The surface this binder covers is made mostly of loops, with a little helix alongside, and it mixes greasy side chains with charged ones. It belongs to a G domain-containing protein from Cyanophyceae, and the sequence used here may be just one domain of it. The partner is a helical minibinder of 94 residues. Every structure and outcome here is computed, so these are predictions of binding, with nothing measured.

Target sequence: MIQSSLPTLASFGQTGTGKTSLSNTLFGLNWCTDYAVACTQVVTRHEGKILSEINKGEDWTWQLCDTPGVGESEYADEEHFAQVYETFHSADVILWVIQADTRAFAEDQKALLKLTENGKNRPQAHYVIALNQIDRVYPENWDFVKNCPSSEQSSFIPEKINIVYERFSPYIPIRKTNIVPCSVLLSYGLENLVNVINEFEPKGVSCNEFI

Starting binder: MSDSEKYSKLSEVVSDFQASVILKNDFSKEEQYKVASAKAIVFTNLRFRLVESDDPEAVVAEMVEFLEEKGLDKVFSEEDLEELADKQLEVLNQ

At the start, the binder's first two helices make the contacts. Binder residues I22, L23, Q32, Y33 and A40 gather around the target's F144, V145 and L185, while Y33 hydrogen-bonds to target D135 and K29 to the backbone of target E140. On another stretch of the target, binder R47 forms a salt bridge with E53, S4 hydrogen-bonds to S52, and F48 rests against G28 and L51.

What happens with D3E in helix 1 and T44S in helix 2? The design ranks about the same. One edit lengthens an acidic side chain and the other removes a methyl group, but neither position holds a steady contact with the target before or after. The starting design stays in place.

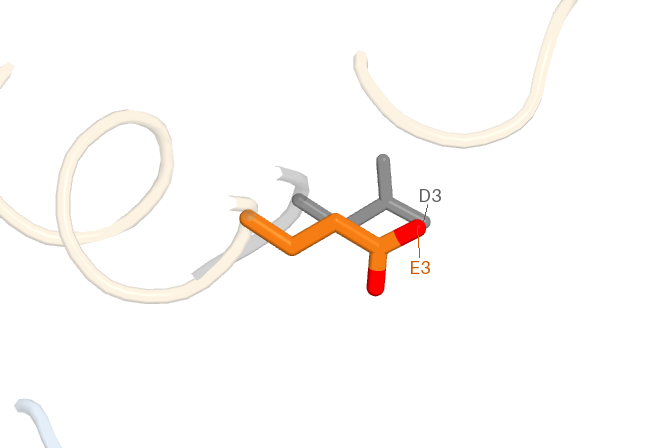
The binder's D3E edit, with the old side chain in gray and the new one in orange; target residues are blue in these close-ups, though none is near enough to appear here. In every panel, a dashed line is a polar contact in that particular model; the discussion ignores those that don't recur across predictions.

How about V14L and L23E, both in helix 1? Together they rank better, making this the best design so far. Position 14 has no steady target contact with either side chain. E23 lies against target V145 as L23 did, and binder A19 now packs there too. Glutamate can plausibly rest its carbon stem on the valine while keeping its charge in water, though the gain could come from either edit.

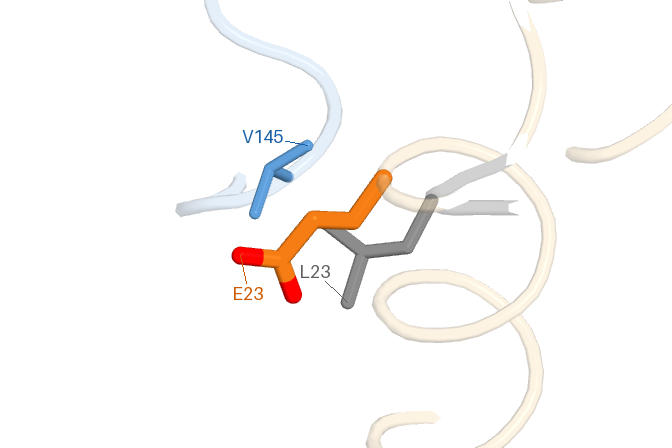
L23E on the binder, beside target V145.

What does Y33M do in helix 2? It ranks far worse and is dropped. Binder Y33 hydrogen-bonds to target D135 and packs against D135, F144, L185 and L186; with methionine, the binder cannot be placed on the target with confidence. Methionine is greasy but has neither a flat ring nor a hydroxyl, which suggests that this site needs more than hydrophobic bulk.

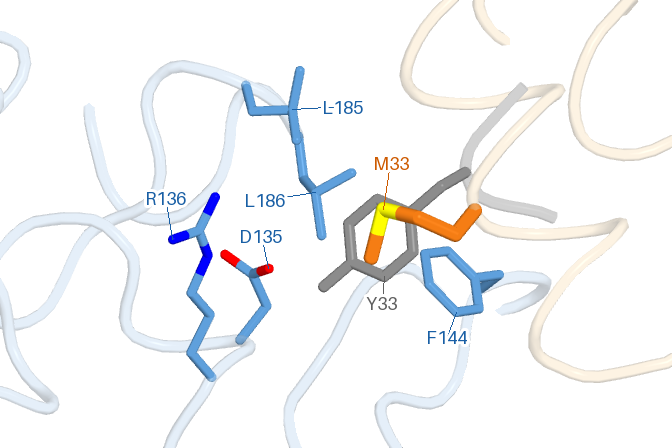
Y33M among target residues D135, R136, F144, L185 and L186.

And the helix 2 neighbours A36S and S37N? This pair ranks far lower, so neither is kept. Binder A36 had been sitting against target F144, with S37 just grazing L185, and no reliable bound arrangement emerges after the edits. Both add polar bulk beside hydrophobic side chains, where it may be costly to shed water, but their effects can't be separated.

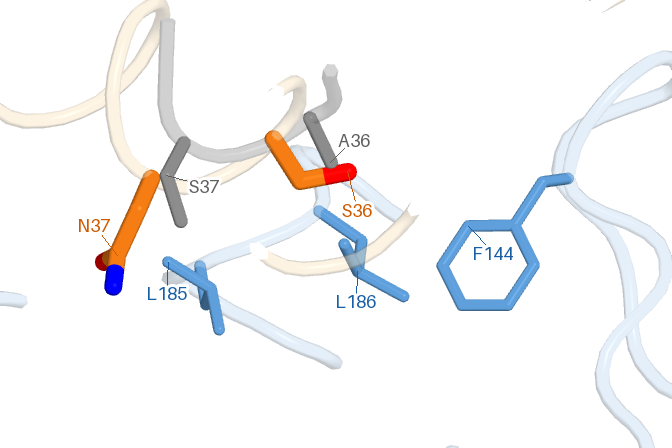
A36S and S37N near target F144, L185 and L186.

What about A36P on its own? The edit is expected to hurt a great deal and is set aside. Alanine's methyl group had nestled against target F144, whereas the proline version has no dependable docking position. Proline lacks the backbone NH that a helix relies on, so it may distort helix 2 as well as crowd the target's ring.

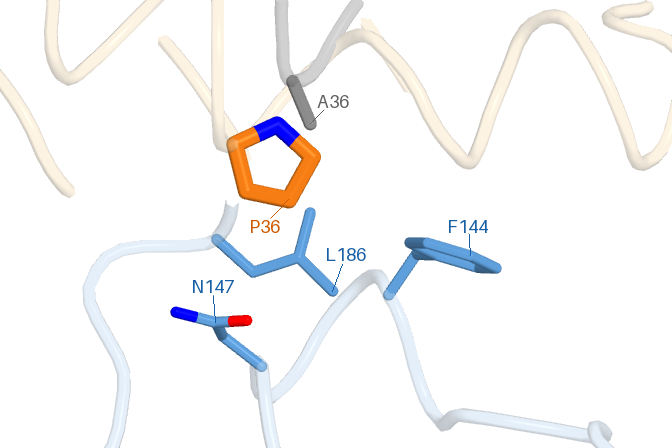
A36P with target F144, N147 and L186.

How does Y33V fare? It ranks far below the best design so far, and the tyrosine stays. Again the predicted complex is uncertain. Valine is probably too short to span the target's F144, L185 and L186, and like methionine it has no way to hydrogen-bond to D135.

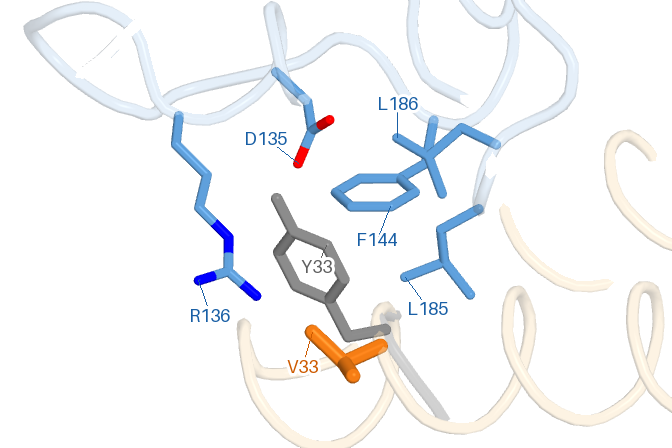
Y33V laid onto the earlier design's pose, with target D135, R136, F144, L185 and L186.

What if Y33L is combined with S37A? The result ranks far worse and is not carried forward. Where Y33 had its broad set of contacts and S37 brushed target L185, there is now no trustworthy interface to inspect. S37A clouds the comparison, but methionine, valine and leucine all point the same way: the site appears to want tyrosine's ring, its hydroxyl, or both.

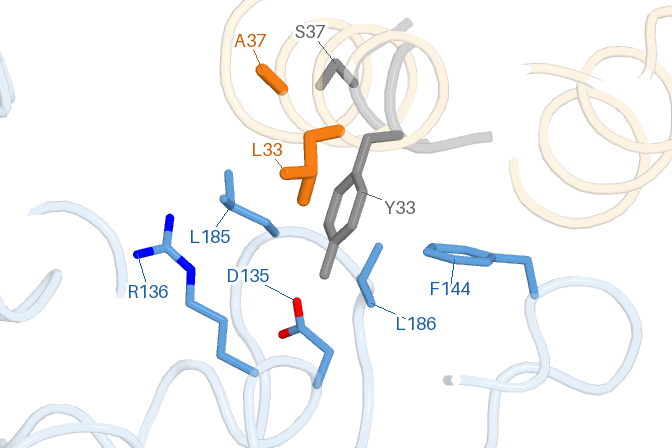
Y33L and S37A, shown with target D135, R136, F144, L185 and L186.

What comes of Q88M, over in helix 4? It ranks far better and joins V14L and L23E in the best design so far. Neither glutamine nor methionine makes a steady target contact here. Elsewhere, binder F43 gains packing on target E53 and R47 on L51, while A40 loses its contact with L185. Methionine may alter how the binder's own helices settle together, but the contacts don't establish why the gain is so large.

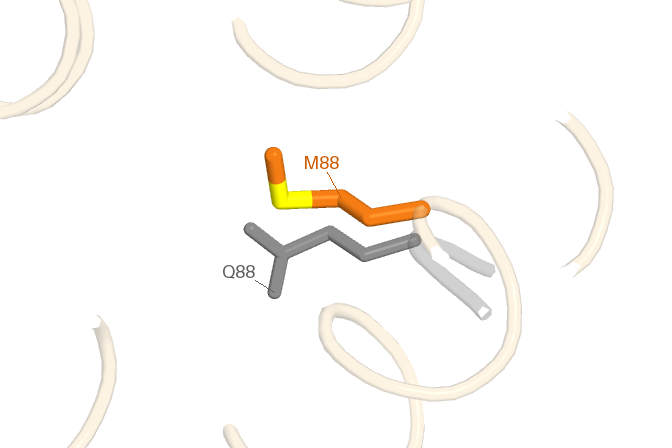
Q88M, with no target residue close enough to be drawn.

Where do A19N in helix 1 and F43H in helix 2 lead? They rank far lower, and both are discarded. Beforehand, binder A19 lightly touches target V145 and F43 packs against E53; afterwards, the binder's placement is in doubt. Each edit makes a nonpolar side chain more polar, which may suit neither the valine nor the carbon stem of the glutamate. Either could be responsible.

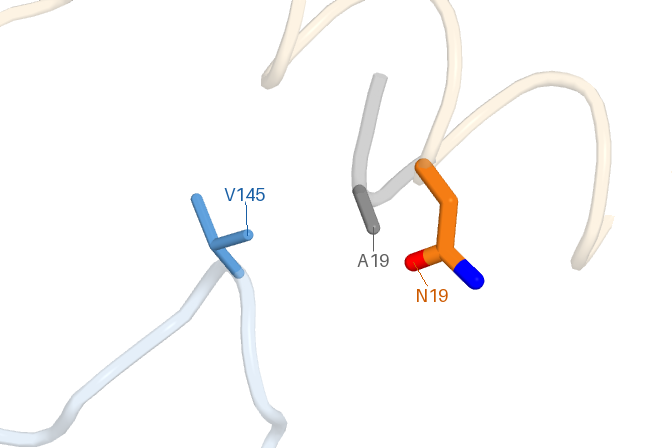
A19N next to target V145.

What is the effect of S4P with E23L, both in helix 1? The design ranks worse, so S4 and E23 remain. Proline still touches target S52 but gives up serine's hydrogen bond to it, and the restored leucine packs on V145 just as glutamate does. The lost bond could matter, or glutamate could be the better residue at 23. The latter would fit the earlier gain with L23E, although that position never changes alone.

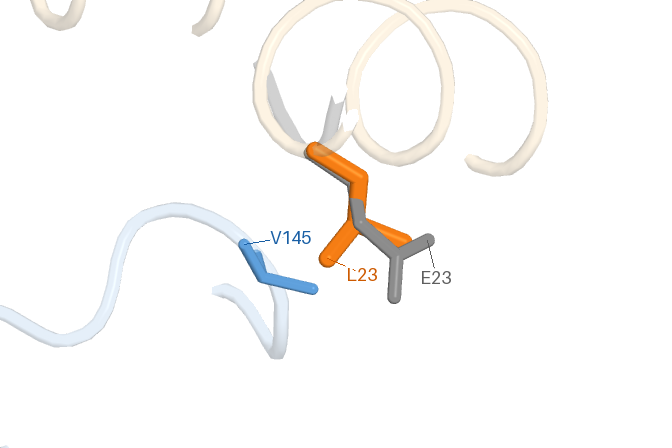
E23L alongside target V145.

How do T44S and L46F do together in helix 2? They rank higher, and both enter the best design so far. Binder T44 only grazes target L29, S44 only grazes N30, and position 46 has no steady target contact either way, so the interface offers little explanation. T44S made no evident difference when paired with D3E, which hints at L46F, perhaps acting through the binder's own packing. That comparison comes from a different background, however.

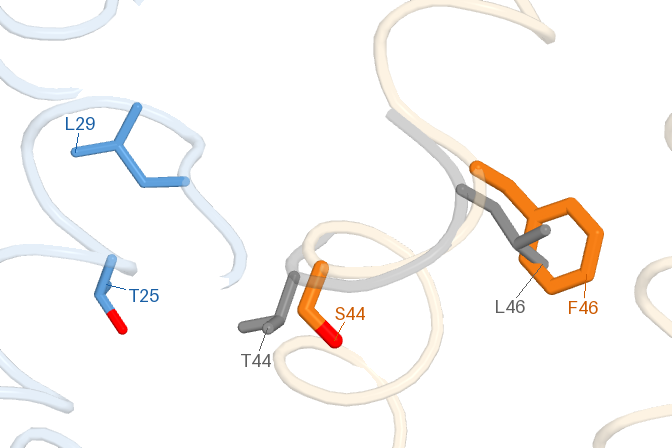
T44S and L46F, with target T25 and L29.

Does S4K, near the start of helix 1, change anything? The ranking stays about level, and serine is retained. By now S4 makes only glancing contact with target S52, and the longer lysine packs against it. Meanwhile binder S8 loses a hydrogen bond to target K56, and A19 loses its packing on V145. These shifts may offset one another, or each may count for little.

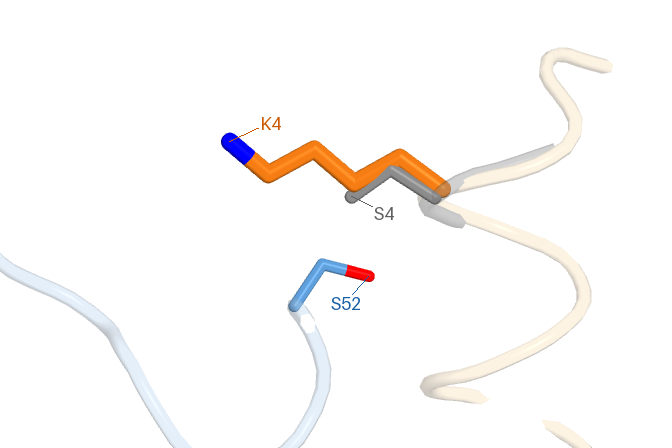
S4K beside target S52.

What about Q32R with A36V in helix 2? This combination is expected to hurt badly and is left behind. Both binder positions still pack on target F144, and valine also reaches L186, so extra contact is no guarantee of a better design. Valine is branched and less suited to a helix than alanine, and arginine adds length and charge beside the ring. Either may be at fault, though every design that replaces A36 ranks far lower, consistent with a snug fit for alanine.

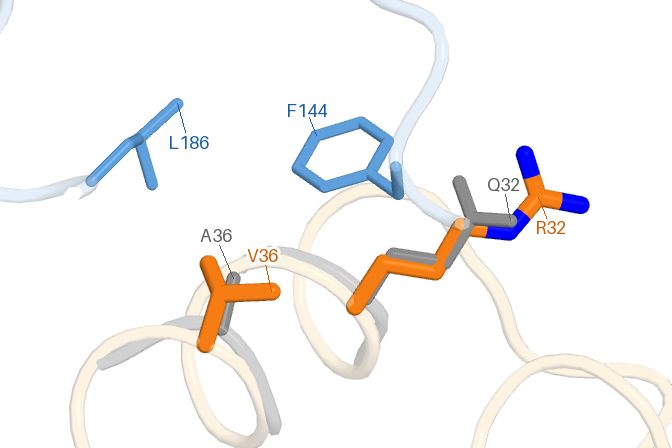
A36V and Q32R around target F144 and L186.

How does the binder respond to Y7I in helix 1 and F43L in helix 2? It ranks far worse, so both aromatic residues stay. The two rings had packed against target E53. Isoleucine keeps that contact, but leucine at 43 no longer holds the target steadily, and the hydrogen bond from binder S8 to target K56 disappears. Since S4K loses that bond with little consequence, the missing rings look the likelier cause.

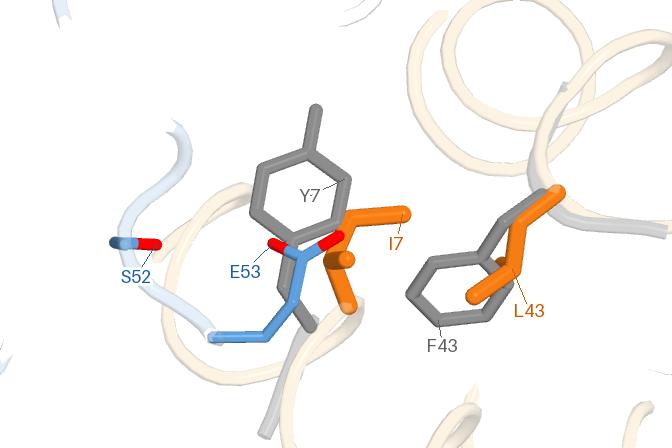
Y7I and F43L near target S52 and E53.

And I22L in helix 1 with R47L in helix 2? The design ranks far lower and is not adopted. Binder L22 keeps isoleucine's contacts with target F144 and V145. L47 still packs on target L51 but loses both the packing and the salt bridge that arginine had with E53. Binder S37 gains contact with L185, while the bond from S8 to K56 is lost. Removing the acid's positive partner is the most natural explanation, although I22L may contribute.

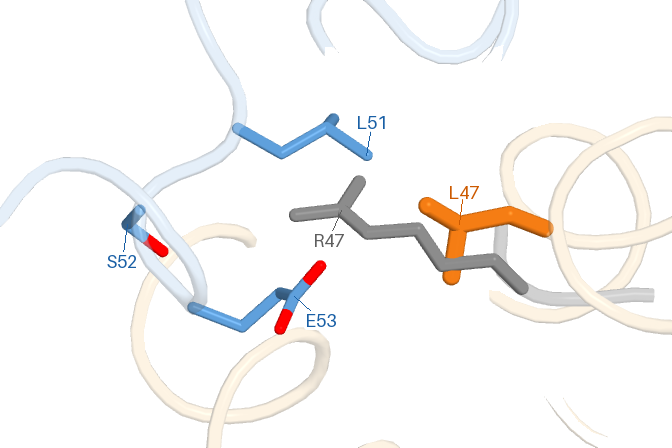
R47L with target L51, S52 and E53.

The best design overall carries V14L, L23E, T44S, L46F and Q88M. It ranks far better than the start, and its predicted interface is confident.

Final binder: MSDSEKYSKLSEVLSDFQASVIEKNDFSKEEQYKVASAKAIVFSNFRFRLVESDDPEAVVAEMVEFLEEKGLDKVFSEEDLEELADKMLEVLNQ

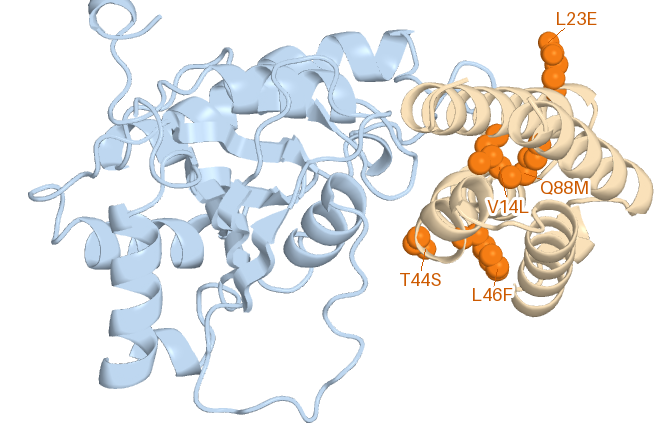
The final complex, with the target in pale blue, the binder in pale orange and the side chains that differ from the start as orange spheres.

The predictions favor a binder that serves two patches on this target. At the hydrophobic patch of F144, V145, L185 and L186, the clearest preference is for tyrosine at binder position 33, where it can both pack and hydrogen-bond to target D135. A small, helix-friendly alanine at 36 sits against F144, joined by I22 and Q32. A19 and E23 cover V145, and K29 meets target E140 with a backbone hydrogen bond and a salt bridge.

At the patch around target E53, the favored designs offer aromatic rings at binder positions 7 and 43 and an arginine at 47, which pairs with the acid and packs on L51. Binder S11 also rests on E53, and S8 hydrogen-bonds to target K56. The evidence for the rings and the arginine comes from paired edits, so it is less direct than for Y33.

The predictions argue against aliphatic replacements at 33 and proline at 36 and, more tentatively, against added bulk or polarity at 19, 36 and 37 or leaving E53 without its rings and positive partner. They also reward attention beyond the interface, since methionine at 88 brings a large predicted gain without any steady contact with the target.